Client: The target is a DUF86 domain-containing protein from an Acidobacteriota bacterium. The site is mostly helical, with hydrophobic side chains, a basic stretch and an acidic loop.

Target sequence: MKEHDDRFYLQHMRTCIANIEDDTSRGRAEFEQNRTERDAVMRNLQLLAESSMRLSDETRARFPDVEWRQMRKFRNVVVHDYTDIDYDVIWLIVSQHVPALKPQIERMLKEL

Starting minibinder: QIEYRLTKTPASPPPFIYPEPLPDGTAQLVFGDPYLQPIRRFSPEEVARSETDPEFDDQITRELIREYYEVKRRLRRQ

Predicted structure:
């Protein structure tokens, strides 16, 4: 897998993160009340997860301190077909995992 | 099959938010509702395999996720 393709996916992940931040900026209570925000966040989480699974083994080997196992678990959570959103699950991802992932993406973009 | 029980004390989450087997035979409870903890015990062999076999790890993860949502759906109906 070429570094060029990995850079594209990392840039896409960064964009998804920015969109998620914008769509959740007014807090959990607003998120729970606003269907348009919820739909946008869920779409961006799915795109973020799928882009992360496209990163090459070579890139993963270059950044072993990134928790790639947890990234795979993230993908399993956000692409699971549920009829209802569990706000506890989604808000933990938005408030903890996504903010923790952001500096890792920025670092990978800088060091590739 | 993985079952969850409501607890009176919330889990003390590590920085990671996804379910996984732990060496003491419990699953990690950062995932979702902190008062809902899995009660399945995992053998040391299962824990070791989840760390080295991605397909098995995915299987366990999806089972924990499925059971979590099943329990949450039942609680919402009540």
């Amino acid at each position: 897998m070429k570094e060029h393709d990995d850079r594209f996916y990392l840039q896409h992940m960064r964009t998804c993160i920015a969109n998620i931040e914008d769509d959740t900026s007014r807090g959990r209570a607003e998120f729970e009340q606003n269907r348009t925000e919820r739909d946008a966040v869920m779409r961006n989480l799915q795109l973020l997860a799928e882009s992360s699974m496209r990163l090459s083994d070579e890139t993963r080997a270059r950044f072993p301190d990134v928790e790639w196992r947890q990234m795979r678990k993230f993908r399993n959570v956000v692409v699971h077909d549920y009829t209802d959103i569990d706000y506890d699950v989604i808000w933990l991802i938005v408030s903890q995992h996504v903010p923790a992932l952001k500096p890792q993406i920025e670092r990978m973009l800088k060091e590739l | 099959q993985i079952e969850y029980r409501l607890t009176k004390t919330p889990a003390s989450p590590p920085p990671f938010i996804y379910p996984e087997p732990l060496p003491d035979g419990t699953a990690q409870l950062v995932f979702g509702d902190p008062y809902l903890q899995p009660i399945r015990r995992f053998s040391p062999e299962e824990v070791a395999r989840s760390e080295t076999d991605p397909e098995f790890d995915d299987q366990i993860t999806r089972e924990l996720i499925r059971e979590y949502y099943e329990v949450k759906r039942r609680l919402r109906r009540q």

Consultant: All structures and binding outcomes here are computed, not measured. Each round alters the binder and is compared with the reference, the best design so far.

Client: What does Ile17Leu/Asp57Glu do?

Consultant: It is predicted to diminish binding sharply. In the reference, Ile17 rests against target Leu92, Ile93 and Gln96, while Asp57 forms salt bridges with target Arg69 and Lys73. The variant has no reliable placement, so contacts cannot explain the loss.

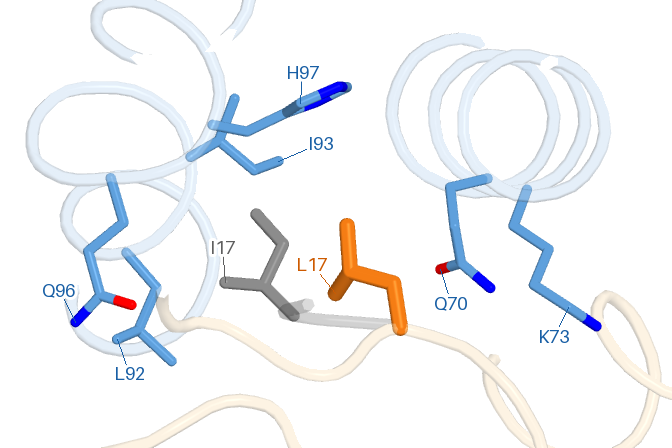
Ile17Leu overlaid on the reference pose near target Leu92, Ile93 and Gln96, with the old side chain gray, the new orange and target residues blue. Here and below, any dashes link polar atoms that lie close in one sampled model; the text follows the consensus of the predictions, so the two can differ.

Client: And Tyr18Glu/Glu20Thr, in the second strand?

Consultant: That ranks lower. Tyr18 nestles among target Phe74, Val77, Ile93 and His97, a largely nonpolar patch that probably suits glutamate poorly. Glu18 hydrogen-bonds to target Gln70 but approaches the like-charged Glu67, and Thr20 loses the salt bridge to target Arg69.

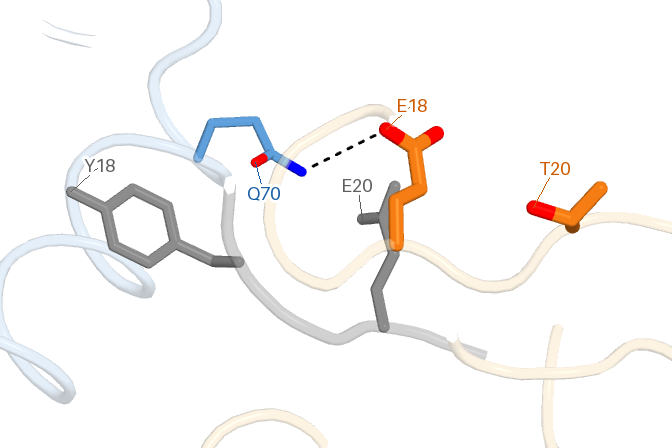
Tyr18Glu/Glu20Thr beside target Gln70, with the old binder overlaid on the new pose.

Client: What about Ile65Ala/Tyr68Met, in the second helix?

Consultant: It is expected to reduce affinity. Ile65 covers target Asn76, Val77 and His80, whereas alanine reaches only Val77. Methionine lacks Tyr68's hydrogen bond to target Asp86, and the binder shifts. Either loss could matter.

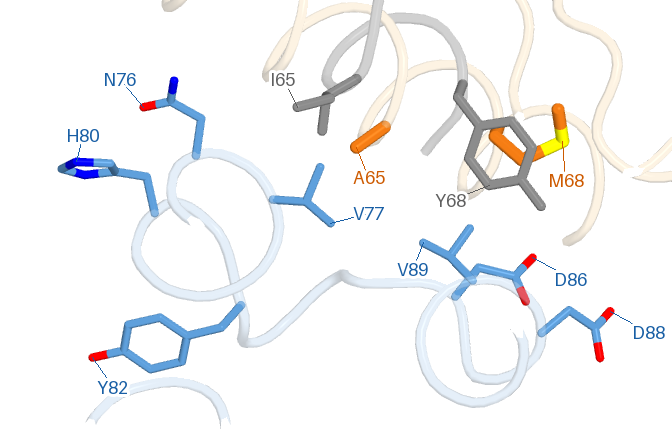
Ile65Ala/Tyr68Met near target Asn76, Val77, His80, Asp86 and Val89.

Client: How does Gly32Ser/Glu51Asp fare?

Consultant: It ranks far lower, with no dependable bound structure. Gly32 only grazes target Asp88, Val89 and Leu92, as Glu51 does target Arg69. Such light contacts leave the result unexplained.

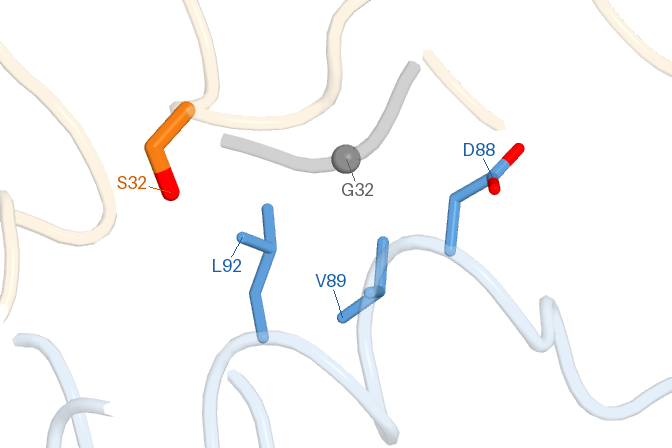
Gly32Ser overlaid on the reference pose by target Asp88, Val89 and Leu92.

Client: And Val30Ile/Thr61Glu?

Consultant: The pair is predicted to be severely damaging. Val30 brushes target Leu92, and Thr61 hydrogen-bonds to target Lys73. Glutamate might seem a good partner for lysine, but the variant cannot be placed reliably, and the cause is unclear.

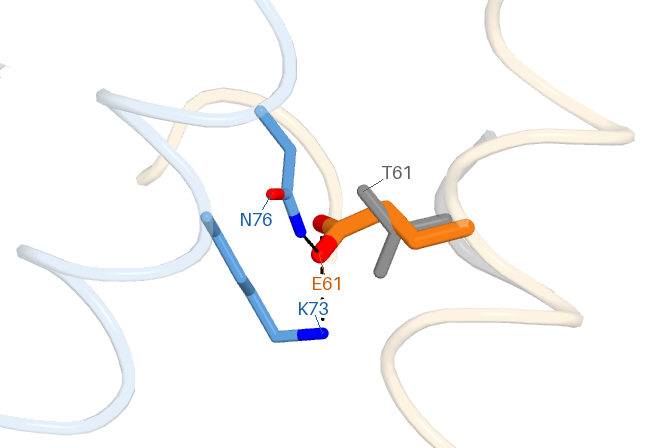
Thr61Glu with target Lys73 and Asn76.

Client: What happens with Tyr18Trp/Ile65Gln?

Consultant: It is expected to reduce affinity greatly, and no convincing pose emerges. Tryptophan may be too bulky for Tyr18's place by target Phe74, or glutamine too polar to replace Ile65 against target Val77.

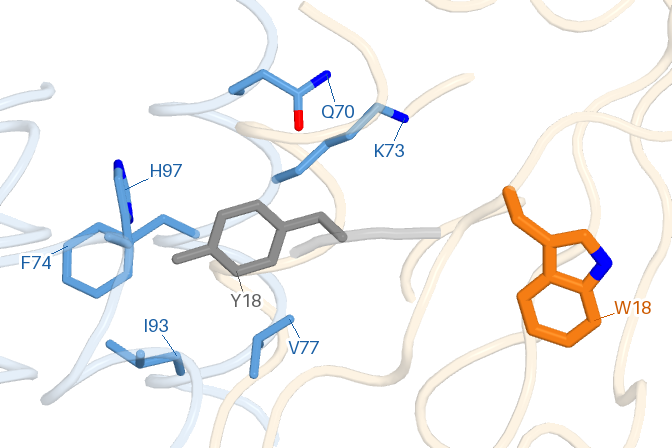
Tyr18Trp overlaid on the reference pose among target Phe74, Val77, Ile93 and His97.

Client: And Phe16Pro/Pro54Glu?

Consultant: This ranks lower. Glu54 gains a salt bridge to target Arg72, but the binder's loop loses Phe16's contact with target Gln70, and Tyr68 lets go of target Asp86. The losses apparently outweigh the new charge pair.

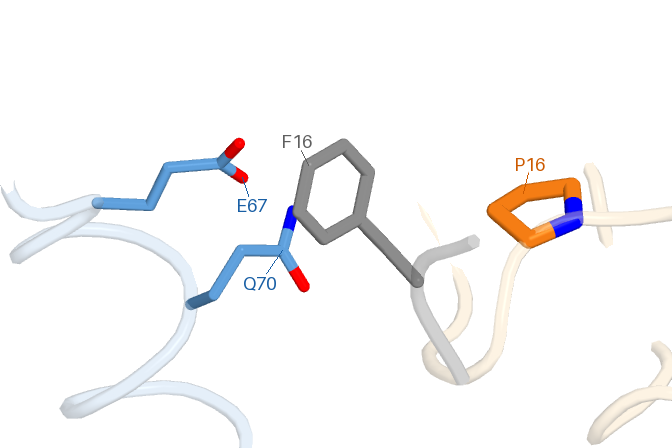
Phe16Pro near target Glu67 and Gln70.

Client: What of Tyr18Asp/Asp57Gln?

Consultant: It is predicted to diminish binding steeply, leaving the pose uncertain. Aspartate would put charge in Tyr18's hydrophobic seat, and neutral glutamine cannot keep Asp57's salt bridges. Both are plausible costs.

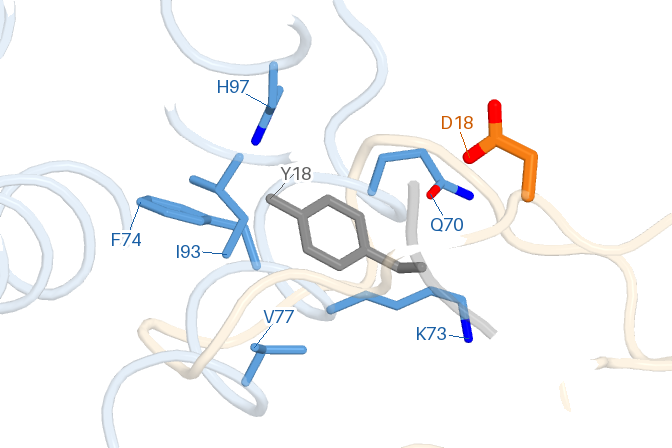
Tyr18Asp overlaid on the reference pose among target Phe74, Val77, Ile93 and His97.

Client: And Tyr18Leu/Asp57Glu?

Consultant: That also ranks far lower, without a trustworthy pose. Leucine cannot make Tyr18's hydrogen bond to target His97. Asp57Glu has now featured in two large losses, hinting that length matters there, though it never appears alone.

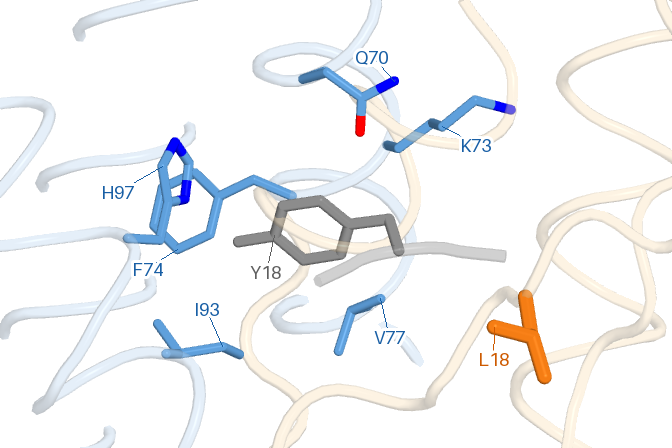
Tyr18Leu overlaid on the reference pose among target Phe74, Val77, Ile93 and His97.

Client: How about Asp33Thr/Thr61Asp?

Consultant: It is predicted to boost binding and becomes the reference. Thr33, in the third strand, removes a negative charge beside target Asp88, against which binder Pro34 and Tyr35 now settle. Asp61, in the second helix, trades a hydrogen bond with target Lys73 for a salt bridge and also hydrogen-bonds to target Asn76. Better charge matching is the likely reason, though the two contributions cannot be separated.

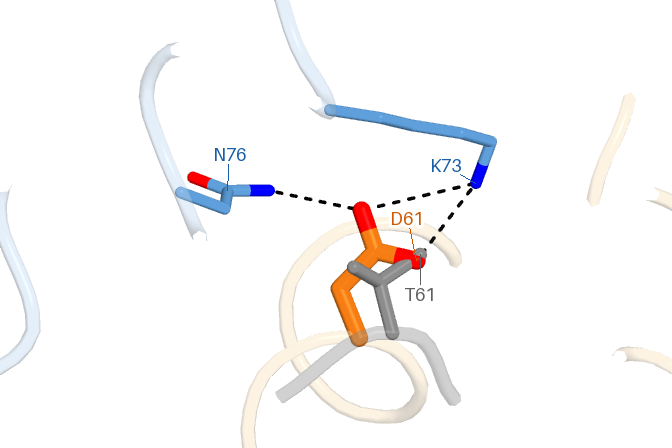
Thr61Asp with target Lys73 and Asn76.

Client: What does Pro13Trp/Asp58Thr do?

Consultant: It is expected to reduce affinity. Pro13 hardly meets the target, whereas Trp13 leans on target Leu92. Thr58 keeps the hydrogen bond to target Asn76 but forfeits the salt bridge to target Arg72. That may be the cost, even though binder Asp57 picks up the same arginine.

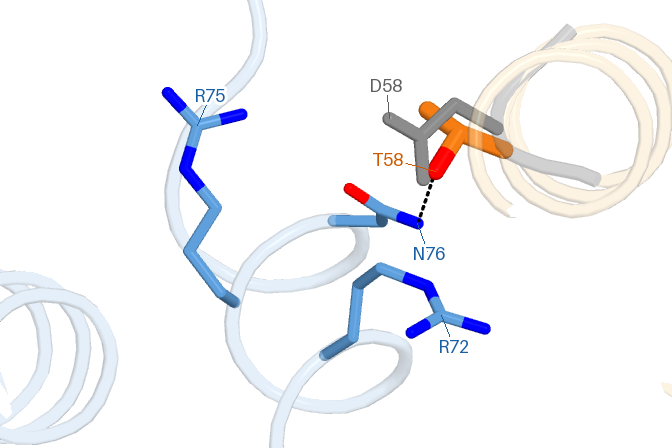
Asp58Thr with target Arg72, Arg75 and Asn76.

Client: And Pro19Phe/Arg77Ala?

Consultant: This ranks higher and is carried forward. Neither original residue holds a steady target contact in the reference. Phe19 only skims target Arg69 and Ala77 makes no lasting contact, so the interface offers little explanation.

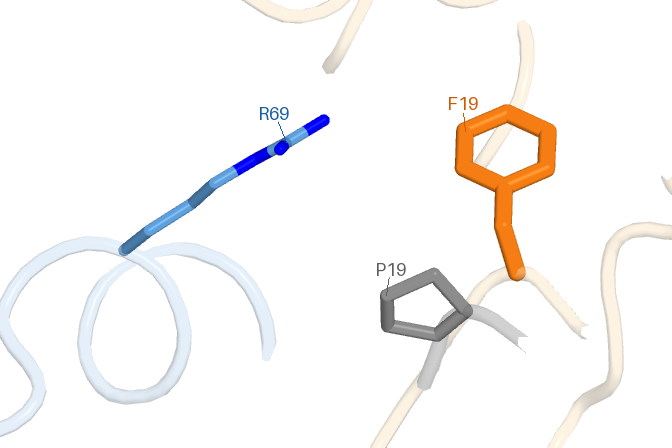
Pro19Phe beside target Arg69.

Client: What about Pro14Arg/Phe16Pro?

Consultant: It is predicted to be damaging. In the current reference, Phe16 lies against target Lys73, Phe74, Ile93 and His97, the patch binder Tyr18 occupies in the starting design. Proline keeps only Phe74 and His97, probably filling the space less well. Arg14 also loses Pro14's contact with target Leu92, and its backbone hydrogen bond moves from target His97 to Gln96.

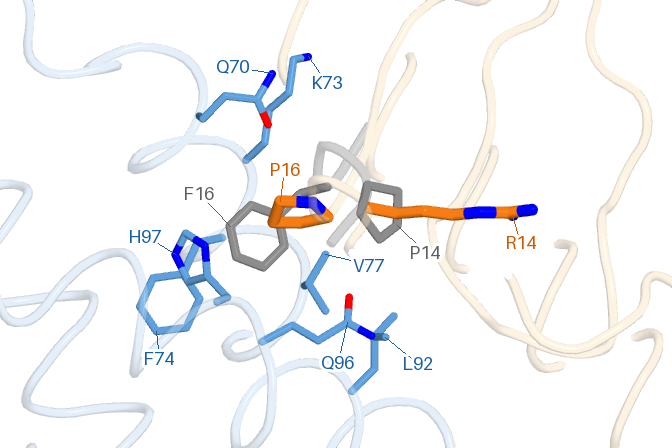
Pro14Arg/Phe16Pro near target Phe74, Leu92, Gln96 and His97.

Client: And Phe16Pro/Lys72Arg?

Consultant: That ranks far lower. Binder Arg72 preserves lysine's salt bridges to target Asp86 and Asp88. Pro16 loses contact with target Ile93 and the backbone hydrogen bond to target Gln70. Proline, which has no backbone NH, is the likelier culprit, since all three variants carrying Phe16Pro fall behind.

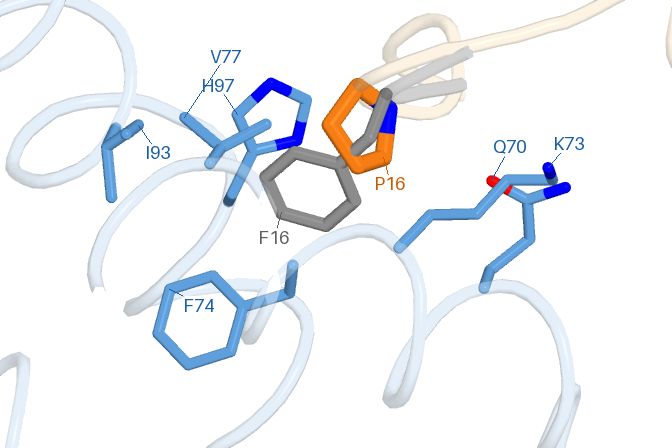
Phe16Pro among target Gln70, Phe74, Ile93 and His97.

Client: How does Ala27Gly/Lys72Arg fare?

Consultant: It is predicted to be tolerated, ranking about level, so the reference stays. Binder position 27 has no steady target contact either way, and arginine pairs with the same two target aspartates as lysine, which fits the unchanged result.

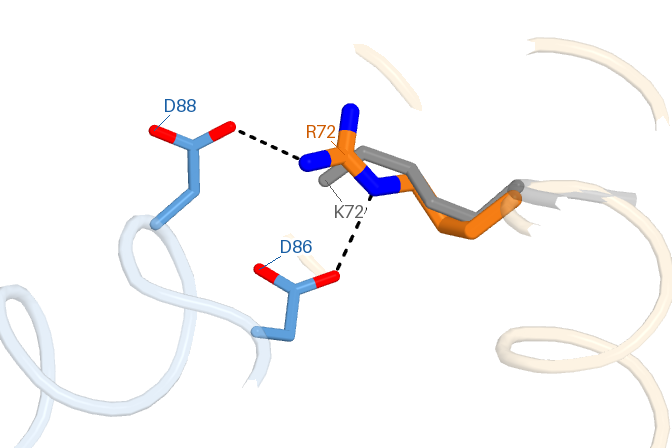
Lys72Arg with target Asp86 and Asp88.

Client: And Pro38Val/Lys72Arg?

Consultant: It is expected to enhance affinity and becomes the reference. Binder Arg72 now lies against target Asp86, keeping that salt bridge but not the one to Asp88. Position 38, in the binder's fourth strand, has no steady target contact before or after. Elsewhere, binder Leu29 meets target Lys73. The contrast with the previous round suggests an indirect benefit from Val38, but does not isolate it.

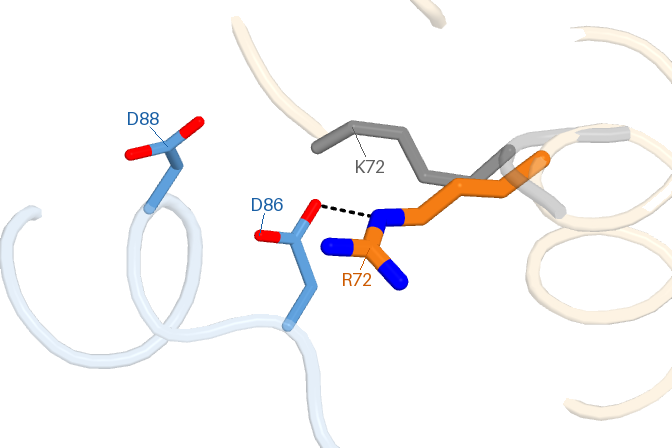
Lys72Arg beside target Asp86 and Asp88.

Client: What does Gly32Arg/Tyr68Phe do?

Consultant: It is predicted to diminish binding. Arg32 merely brushes target Leu92. Phe68 still touches target Val89, but without the hydroxyl it loses target Asp86. That echoes Tyr68Met, although both substitutions of Gly32 also accompany losses.

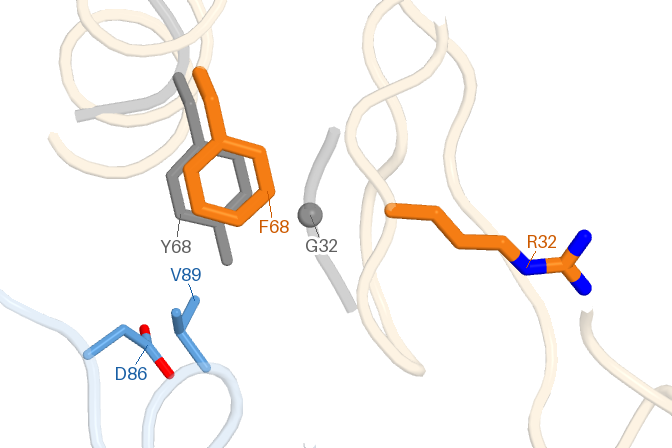
Gly32Arg/Tyr68Phe with target Asp86 and Val89.

Client: Which design is best overall?

Consultant: The one carrying Pro19Phe/Asp33Thr/Pro38Val/Thr61Asp/Lys72Arg/Arg77Ala. It ranks far higher than the start, with a confidently predicted interface.

Final sequence: QIEYRLTKTPASPPPFIYFEPLPDGTAQLVFGTPYLQVIRRFSPEEVARSETDPEFDDQIDRELIREYYEVRRRLRAQ

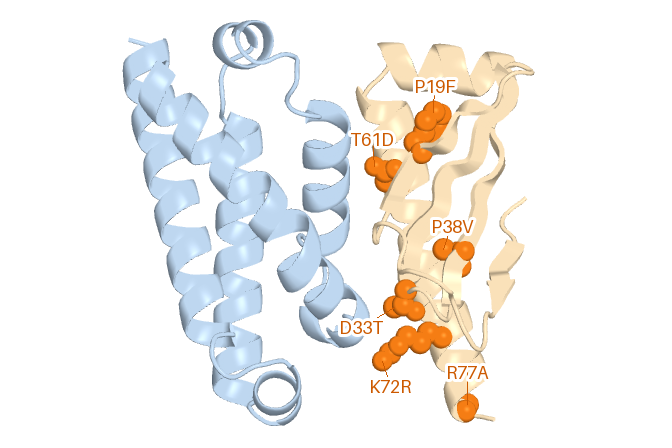
The final complex, with the target pale blue, the binder pale orange and side chains that differ from the start as orange spheres.

Client: So what does this target want from a binder?

Consultant: The predictions favor aspartates at binder positions 57, 58 and 61, facing target Arg69, Arg72, Lys73 and Asn76. Near target Asp86 and Asp88, they favor lysine or arginine at binder position 72, tyrosine with its hydroxyl at 68, and a neutral residue at 33, with binder Tyr69 lying along the acidic loop.

The target's hydrophobic surface, formed by Phe74, Val77, Val89, Leu92 and Ile93, is best matched by substantial nonpolar side chains, here binder Phe16, Ile17, Phe31 and Ile65. Phe16 ends up in the patch that Tyr18 initially fills.

Because substitutions come in pairs, individual warnings are inferences. In the binder, the predictions argue against proline at 16, replacing Tyr18 or Gly32, small or polar residues at 65, and glutamate at 57 or 61, where the matching charge alone may not be enough.